Client: The target is the growth inhibitor PemK from an unclassified Aeromicrobium.

Target sequence: MWFVSSYLLSGGDVKDDRPVVIVQSPRSGITIVIVWARTTDTTMKGILTPAGVLTGLNKEGVFAPRHQHSMDISRLREPVCRYLGHLPEPYLSAVLNEWESR

Starting minibinder: MTVKEMEQKLNNLRVDMALAVFDDDEAGLKKVGKDVDALKAEVKKLAPDDKALNALVDGMQKIIKEAGSAKKIKKHLVKKINQ

Modelled complex:
């Protein structure tokens, strides 16, 4: 998981900084990645993830396909971006399987 | 060097790994591995009690060493970059 500035998400259309998961990695010659952002709106369709020690996050939230964004992976070098650590199983596989089903 | 600066270096090395892997740049991946080893030494010296930072740098070192090649990392990179 990466904590990213709202500025990097859809040109700043997202109001708040939030956790993301990378669902599409770089490909040869293509440095653009696709991410799904986490929302605390638990009614959103997506992968529900808990608060607490499993995620290191203070509220439950959903990695939502509706909150899909693209960025150049090099933007993750910016000081406003922070690698948060892994998204634990079963949540990481659930997110990646949902991406692959589309 | 601060904890924030060490975290920033680790973020940069994760990006460098992903780019090297997808360009089949074995020399670049080897350099990332050396730089991760150097960062691990700095973290042990400067922030030995920071469990989260130590786990992050150890995890990246493990990804590179266990795979041994860009092709192996490439197969699983979407999982590894989120780990």
């Amino acid at each position: 998981m990466w904590f990213v500035s709202s500025y990097l998400l859809s040109g700043g259309d997202v109001k708040d900084d939030r956790p993301v998961v990378i669902v599409q990695s770089p490909r040869s010659g293509i440095t653009i990645v696709i991410v799904w952002a986490r929302t605390t709106d638990t009614t959103m369709k997506g992968i529900l993830t808990p608060a607490g020690v499993l995620t290191g996050l203070n509220k439950e939230g959903v990695f939502a396909p509706r909150h899909q964004h693209s960025m150049d992976i090099s933007r993750l070098r910016e000081p406003v971006c922070r690698y948060l650590g892994h998204l634990p199983e079963p949540y990481l596989s659930a997110v990646l399987n949902e991406w692959e089903s589309r | 060097m601060t904890v924030k600066e060490m975290e920033q270096k680790l973020n940069n090395l994760r990006v460098d790994m992903a780019l090297a892997v997808f360009d089949d740049d074995e020399a670049g991946l080897k350099k990332v591995g050396k730089d991760v080893d150097a960062l691990k030494a700095e973290v042990k010296k400067l922030a030995p009690d920071d469990k989260a930072l130590n786990a992050l740098v150890d995890g990246m070192q493990k990804i590179i060493k266990e795979a041994g090649s860009a092709k192996k990392i490439k197969k699983h990179l979407v999982k590894k970059i989120n780990q």

Consultant: All structures and binding outcomes here are computed predictions, not measurements.

Client: If we introduce L19V and N82S, should we expect the binder to improve?

Consultant: No, expect a decline. In the parent, our best design so far, binder L19 rests against target T31 and I73. Binder N82 hydrogen-bonds to the backbone of target M1 and I22 and lies against V21 and L92. Both replacements are shorter and may leave gaps, but this candidate has no reliable pose to confirm that.

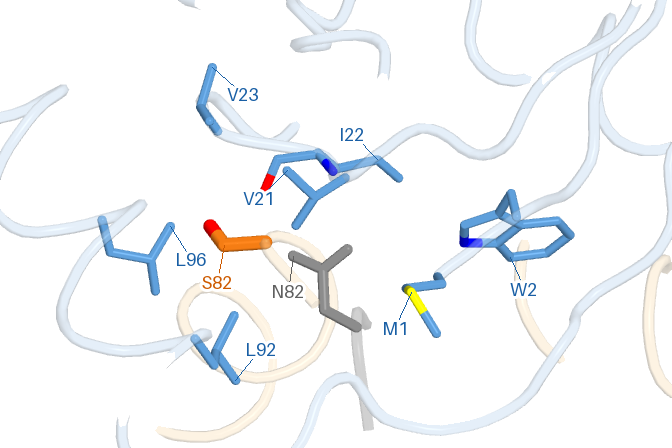
N82S overlaid on the parent's pose, with the old side chain gray, the new one orange, and target residues including M1, I22 and L92 blue. In every panel, a dashed line is a polar contact in that particular model; the discussion ignores those that don't recur across predictions.

Client: Suppose the parent acquires V15W and D16W. Which direction does binding move?

Consultant: Downward, the predictions say. On the binder's first helix, V15 fits against target I73 and R77, while binder D16 forms a salt bridge with that arginine. The candidate cannot be placed with confidence. Two tryptophans plausibly crowd this patch, and neither supplies a negative charge.

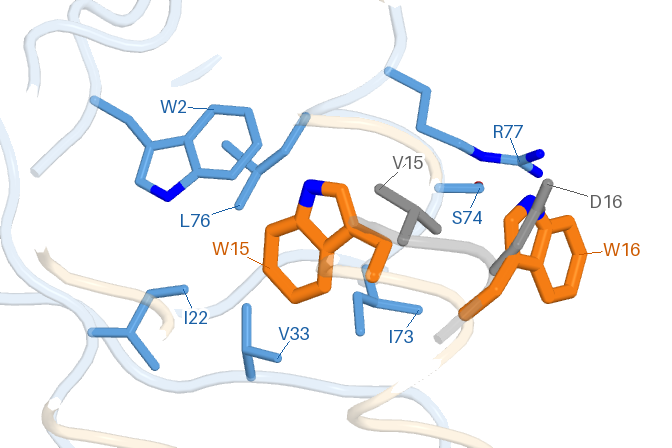
V15W and D16W beside target I73, L76 and R77.

Client: If you try V15E and F22T, what outcome do you anticipate?

Consultant: A decline in predicted binding. Binder V15 offers a nonpolar surface to target I73, and binder F22 lies along the target loop at S25, P26 and R27. No dependable pose emerges. Burying glutamate beside an isoleucine may be costly, though I cannot separate that from losing the ring.

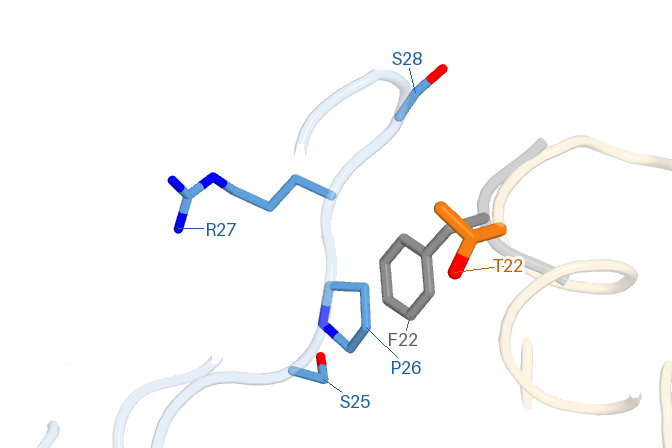
F22T overlaid on the parent's pose, near target S25, P26, R27 and S28.

Client: How do you rate Q8K with L19R?

Consultant: Most likely harmful to modelled binding. Binder Q8 hydrogen-bonds to the backbone of target R77, and binder L19 covers target T31 and I73. The new contacts are uncertain, but two added positive charges near target R77 could be repelled. The starting design remains the parent.

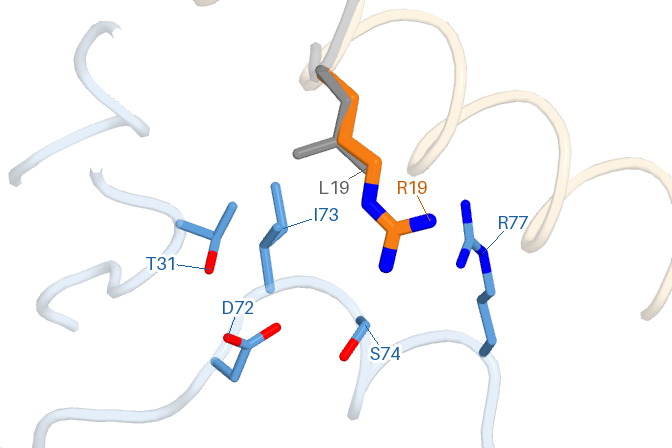
L19R overlaid on the parent's pose, with target T31, I73 and R77.

Client: Should I prioritize R14H with I81L when choosing which binders to make?

Consultant: Yes, predicted binding rises, and this candidate becomes the parent. Binder R14 lies against target W2 and Y83, and histidine keeps the Y83 contact. In the binder's fourth helix, I81 touches target I22, whereas leucine only grazes target W2 and S25. Binder N12 gains a backbone hydrogen bond to target R77, while binder L19 loses target T31. These mixed contacts do not clearly explain the gain.

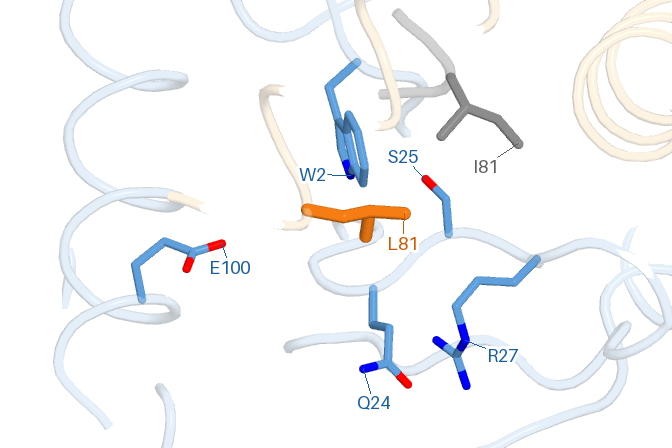
I81L, with the old binder overlaid on the new pose, near target W2, Q24 and S25.

Client: If we introduce L19V and I63A, should we expect an improvement?

Consultant: No, expect a large decline. Binder L19 touches target I73, while I63, in the binder's third helix, has no steady partner on the target. No convincing pose results. Valine may not reach far enough, and alanine may weaken the binder's own core.

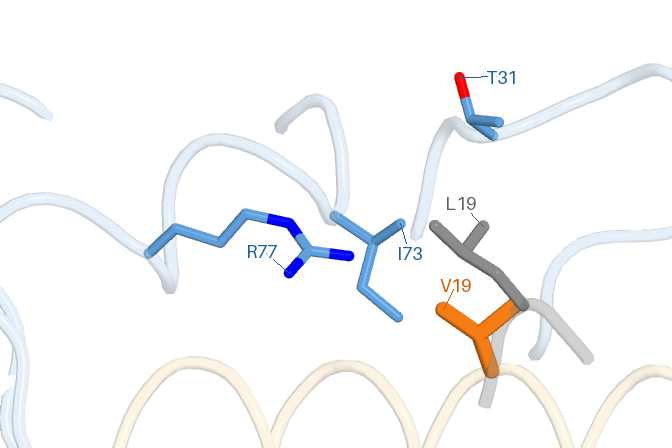
L19V near target T31, I73 and R77.

Client: If the parent acquires I63V and L81M, where does binding go?

Consultant: Probably nowhere; the prediction stays flat, so the parent stands. Binder position 63 still makes no lasting target contact. Binder L81 brushes target W2 and S25, and methionine brushes target R27 instead as the pose shifts. Trading one marginal contact for another may simply matter little.

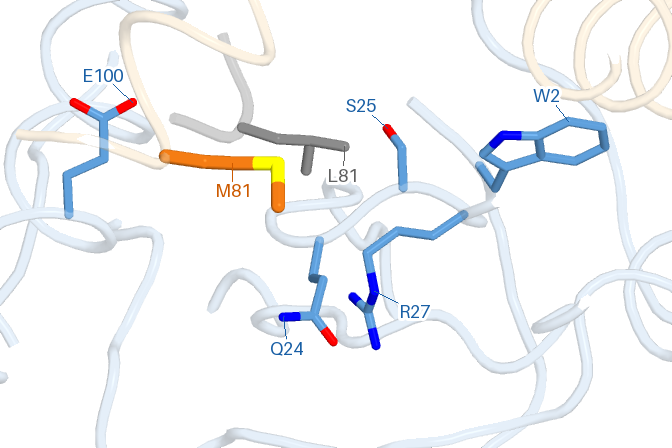
L81M near target W2, S25 and R27.

Client: What do you anticipate from N11Y, F22W and L56N together?

Consultant: A steep predicted decline. Binder N11 hydrogen-bonds to the backbone of target C81, binder F22 lines the target loop from S25 to R27, and binder L56 sits on target Y83 and L84. The candidate finds no settled placement. Tyrosine may be too large for the asparagine's site, but any of these changes could contribute.

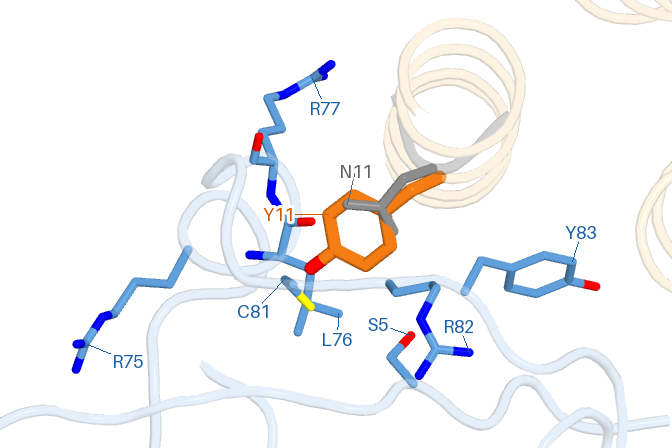
N11Y overlaid on the parent's pose, beside target C81, R82 and Y83.

Client: Rate N12Y with L19F as a modification.

Consultant: Harmful, according to the prediction. Binder N12 leans on target R77 and makes a backbone hydrogen bond to it; tyrosine keeps only the packing. Phenylalanine at binder position 19 reaches beyond target I73 to T31, S74 and R77, and binder L81 picks up target I73. The lost hydrogen bond may matter, but the broader packing gives no clear reason for a decline.

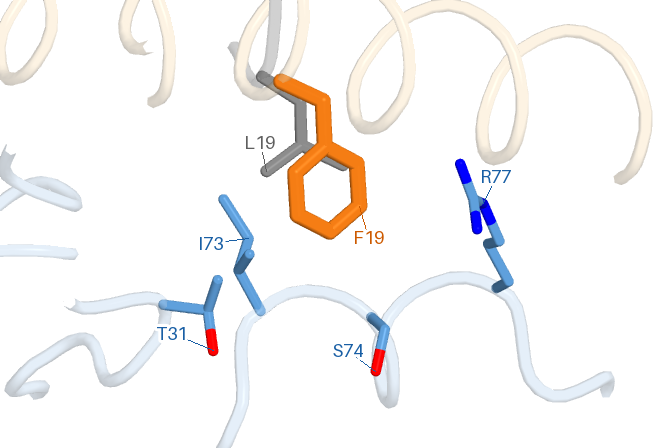
L19F among target T31, I73, S74 and R77.

Client: Should I prioritize D16L with K80D?

Consultant: No, deprioritize it; predicted binding falls sharply. Leucine cannot replace the salt bridge from binder D16 to target R77. Binder K80 has no steady target contact, so the missing bridge is the likelier cause, though without a trustworthy pose that remains an inference.

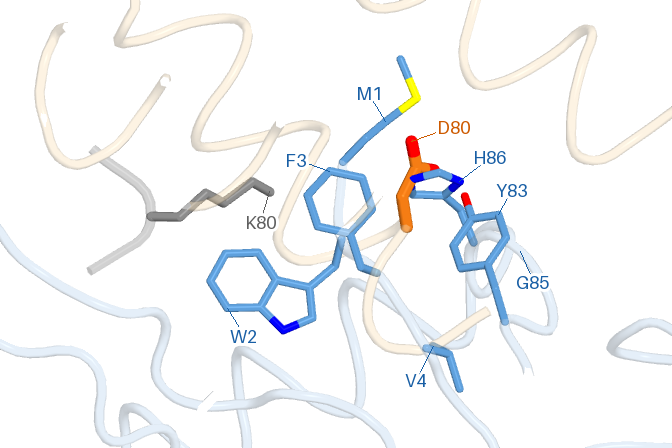
K80D overlaid on the parent's pose, with target M1, W2, Y83 and H86.

Client: If we introduce L56K and K80Y, should we expect the binder to improve?

Consultant: Yes, improvement is expected, and both changes carry forward. Lysine at binder position 56 keeps leucine's contacts with target Y83 and L84, extends to G85, and hydrogen-bonds to the Y83 backbone. Its long carbon chain and polar tip seem suited to doing both jobs. Binder position 80 still has no regular target partner, and binder N12 loses its packing against target R77. The contacts point to lysine, but no candidate tests it alone.

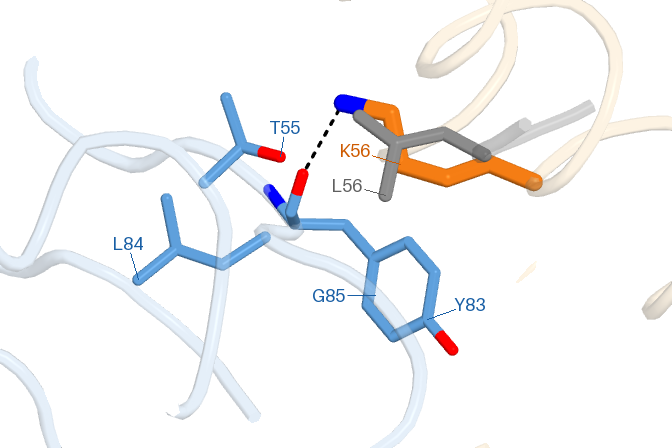
L56K beside target Y83, L84 and G85.

Client: Suppose this parent acquires N12Q, H14W and D16A. Which way does binding move?

Consultant: Far downward, in the prediction. Glutamine at binder position 12 settles against target R77, which asparagine only skims. Tryptophan at binder position 14 meets target W2 and Y83, as histidine does in this parent. However, alanine gives up the salt bridge to target R77, and binder Q8 loses its hydrogen bond to that residue's backbone. Those polar losses probably outweigh the added packing.

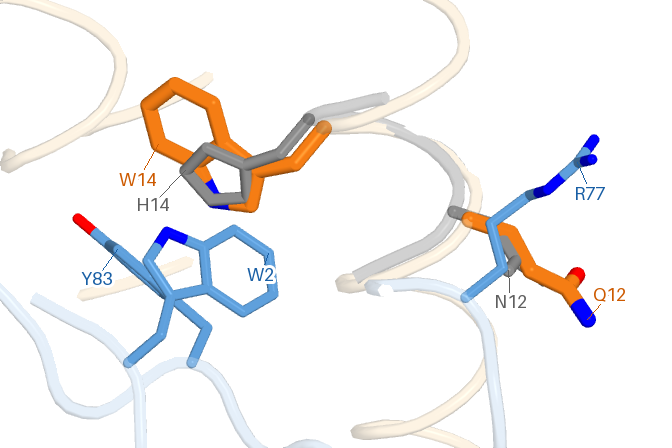
H14W and N12Q with target W2, R77 and Y83.

Client: What outcome do you anticipate for F22N, K62E and I73G in the binder?

Consultant: A predicted improvement, making this the new parent. Binder F22 spreads along the target loop from P26 to T31. Asparagine keeps target P26 and R27 and hydrogen-bonds to the backbone of R27 and S28, suggesting that this loop welcomes a polar partner. Binder L19 also gains contact with target I73, and binder L81 with target S25. Binder positions 62 and 73 make no steady target contact before or after, but may contribute indirectly.

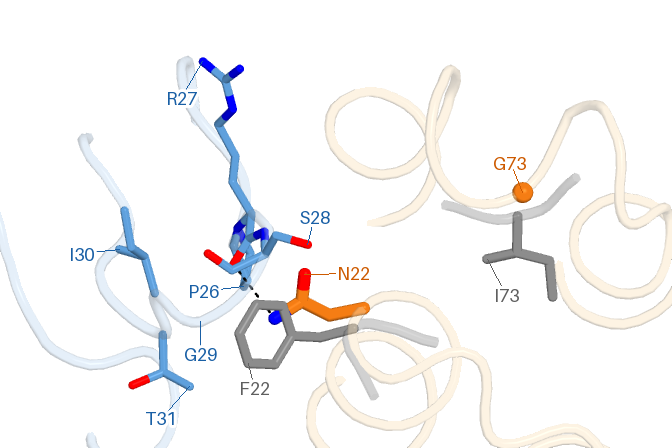
Binder changes F22N and I73G, with the target loop from P26 to T31.

Client: How do you rate V15W, D16Y and L81V?

Consultant: Very harmful to predicted binding. Binder V15 nestles among target I73, L76 and R77, next to the salt bridge from binder D16. Binder L81 now touches target I22, S25 and I73 and makes a backbone hydrogen bond to W2. The candidate has no credible pose. Crowding, lost charge pairing and a shorter reach at position 81 are all possible causes.

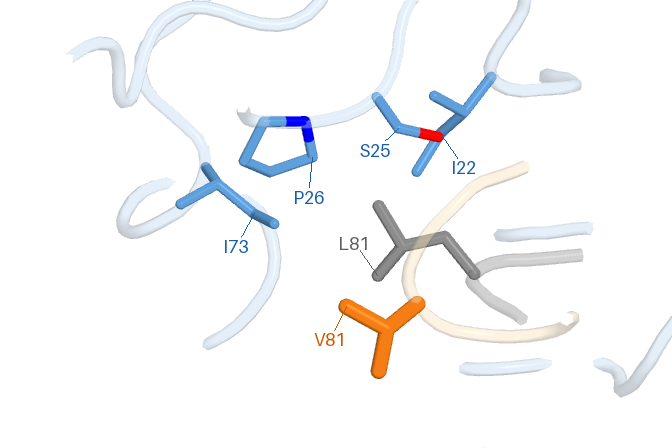
L81V near target I22, S25, P26 and I73.

Client: Should N11F with H14G be a priority?

Consultant: No, expected binding drops a long way. Binder N11 hydrogen-bonds to the backbone of target C81 and Y83 and touches W2 and R82, while binder H14 rests on target W2 and Y83. The new arrangement is unresolved, but phenylalanine cannot make an amide's hydrogen bonds, and glycine has no side chain to offer those rings.

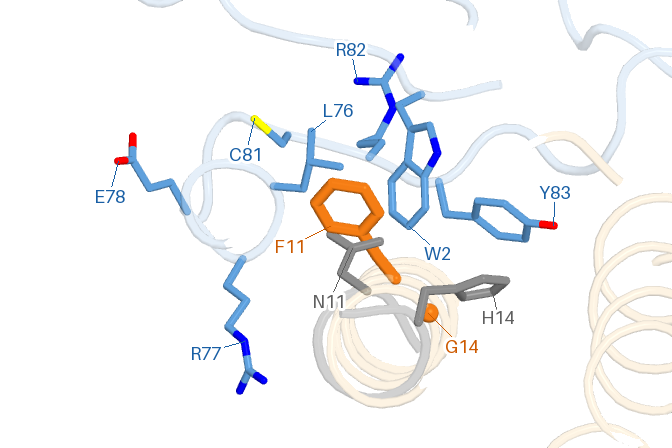
N11F and H14G near target W2, C81, R82 and Y83.

Client: If we introduce Q8K and V78F, should we expect an improvement?

Consultant: No, expect a large decline. Lysine loses binder Q8's hydrogen bond to the target R77 backbone and only brushes target R77 and P79. Binder V78 fits against target I22, V23, Q24 and L96; phenylalanine trades I22 for S25. Binder N82 and Q83 gain contacts with target V21 and H86, respectively, but binder V15 loses target L76. The missing hydrogen bond, a poorer fit for the ring, or both may be responsible.

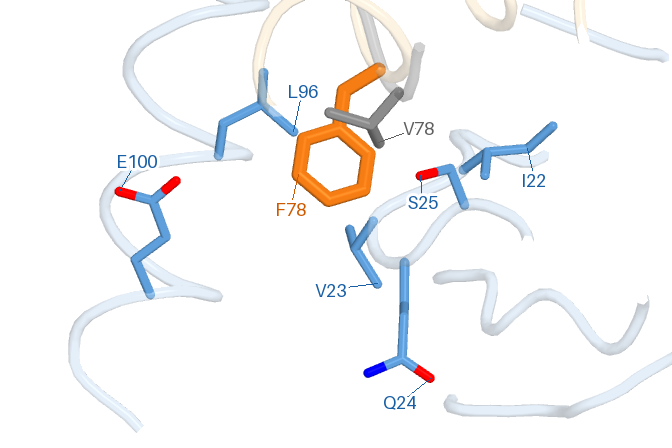
V78F among target I22, V23, Q24, S25 and L96.

Client: Which design is best overall?

Consultant: The one carrying R14H, F22N, L56K, K62E, I73G, K80Y and I81L. Its predicted binding is far better than the starting design's, and its interface is modelled with confidence.

Final sequence: MTVKEMEQKLNNLHVDMALAVNDDDEAGLKKVGKDVDALKAEVKKLAPDDKALNAKVDGMQEIIKEAGSAKKGKKHLVKYLNQ

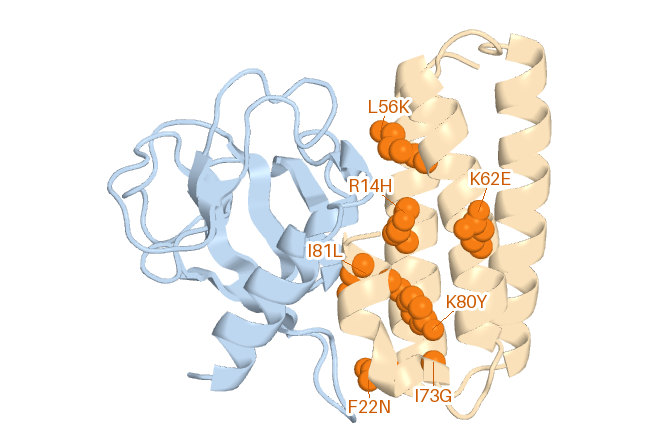
The whole final complex, with the target pale blue, the binder pale orange, and side chains that differ from the start as orange spheres.

Client: What does this target want from a binder?

Consultant: The predictions favor hydrogen bonds to the target's backbone: binder Q8 to target R77, N11 to target C81 and Y83, N22 to target R27 and S28, and N82 to target I22. Binder K56 adds one to target Y83, despite a nearby like charge on target R82. They also favor an acid at binder position 16, paired with target R77; every candidate that removes it fares worse.

For packing, they favor moderate nonpolar side chains: binder V15 and L19 around target I73, and binder V78 and L81 around target I22. Histidine at binder position 14 suits target W2 and Y83.

They argue against aromatic rings at binder positions 11, 15, 19 and 78, charges at 8, 15 and 19, and shorter side chains at 19 and 82. Every candidate combines changes, so each of these preferences is an inference.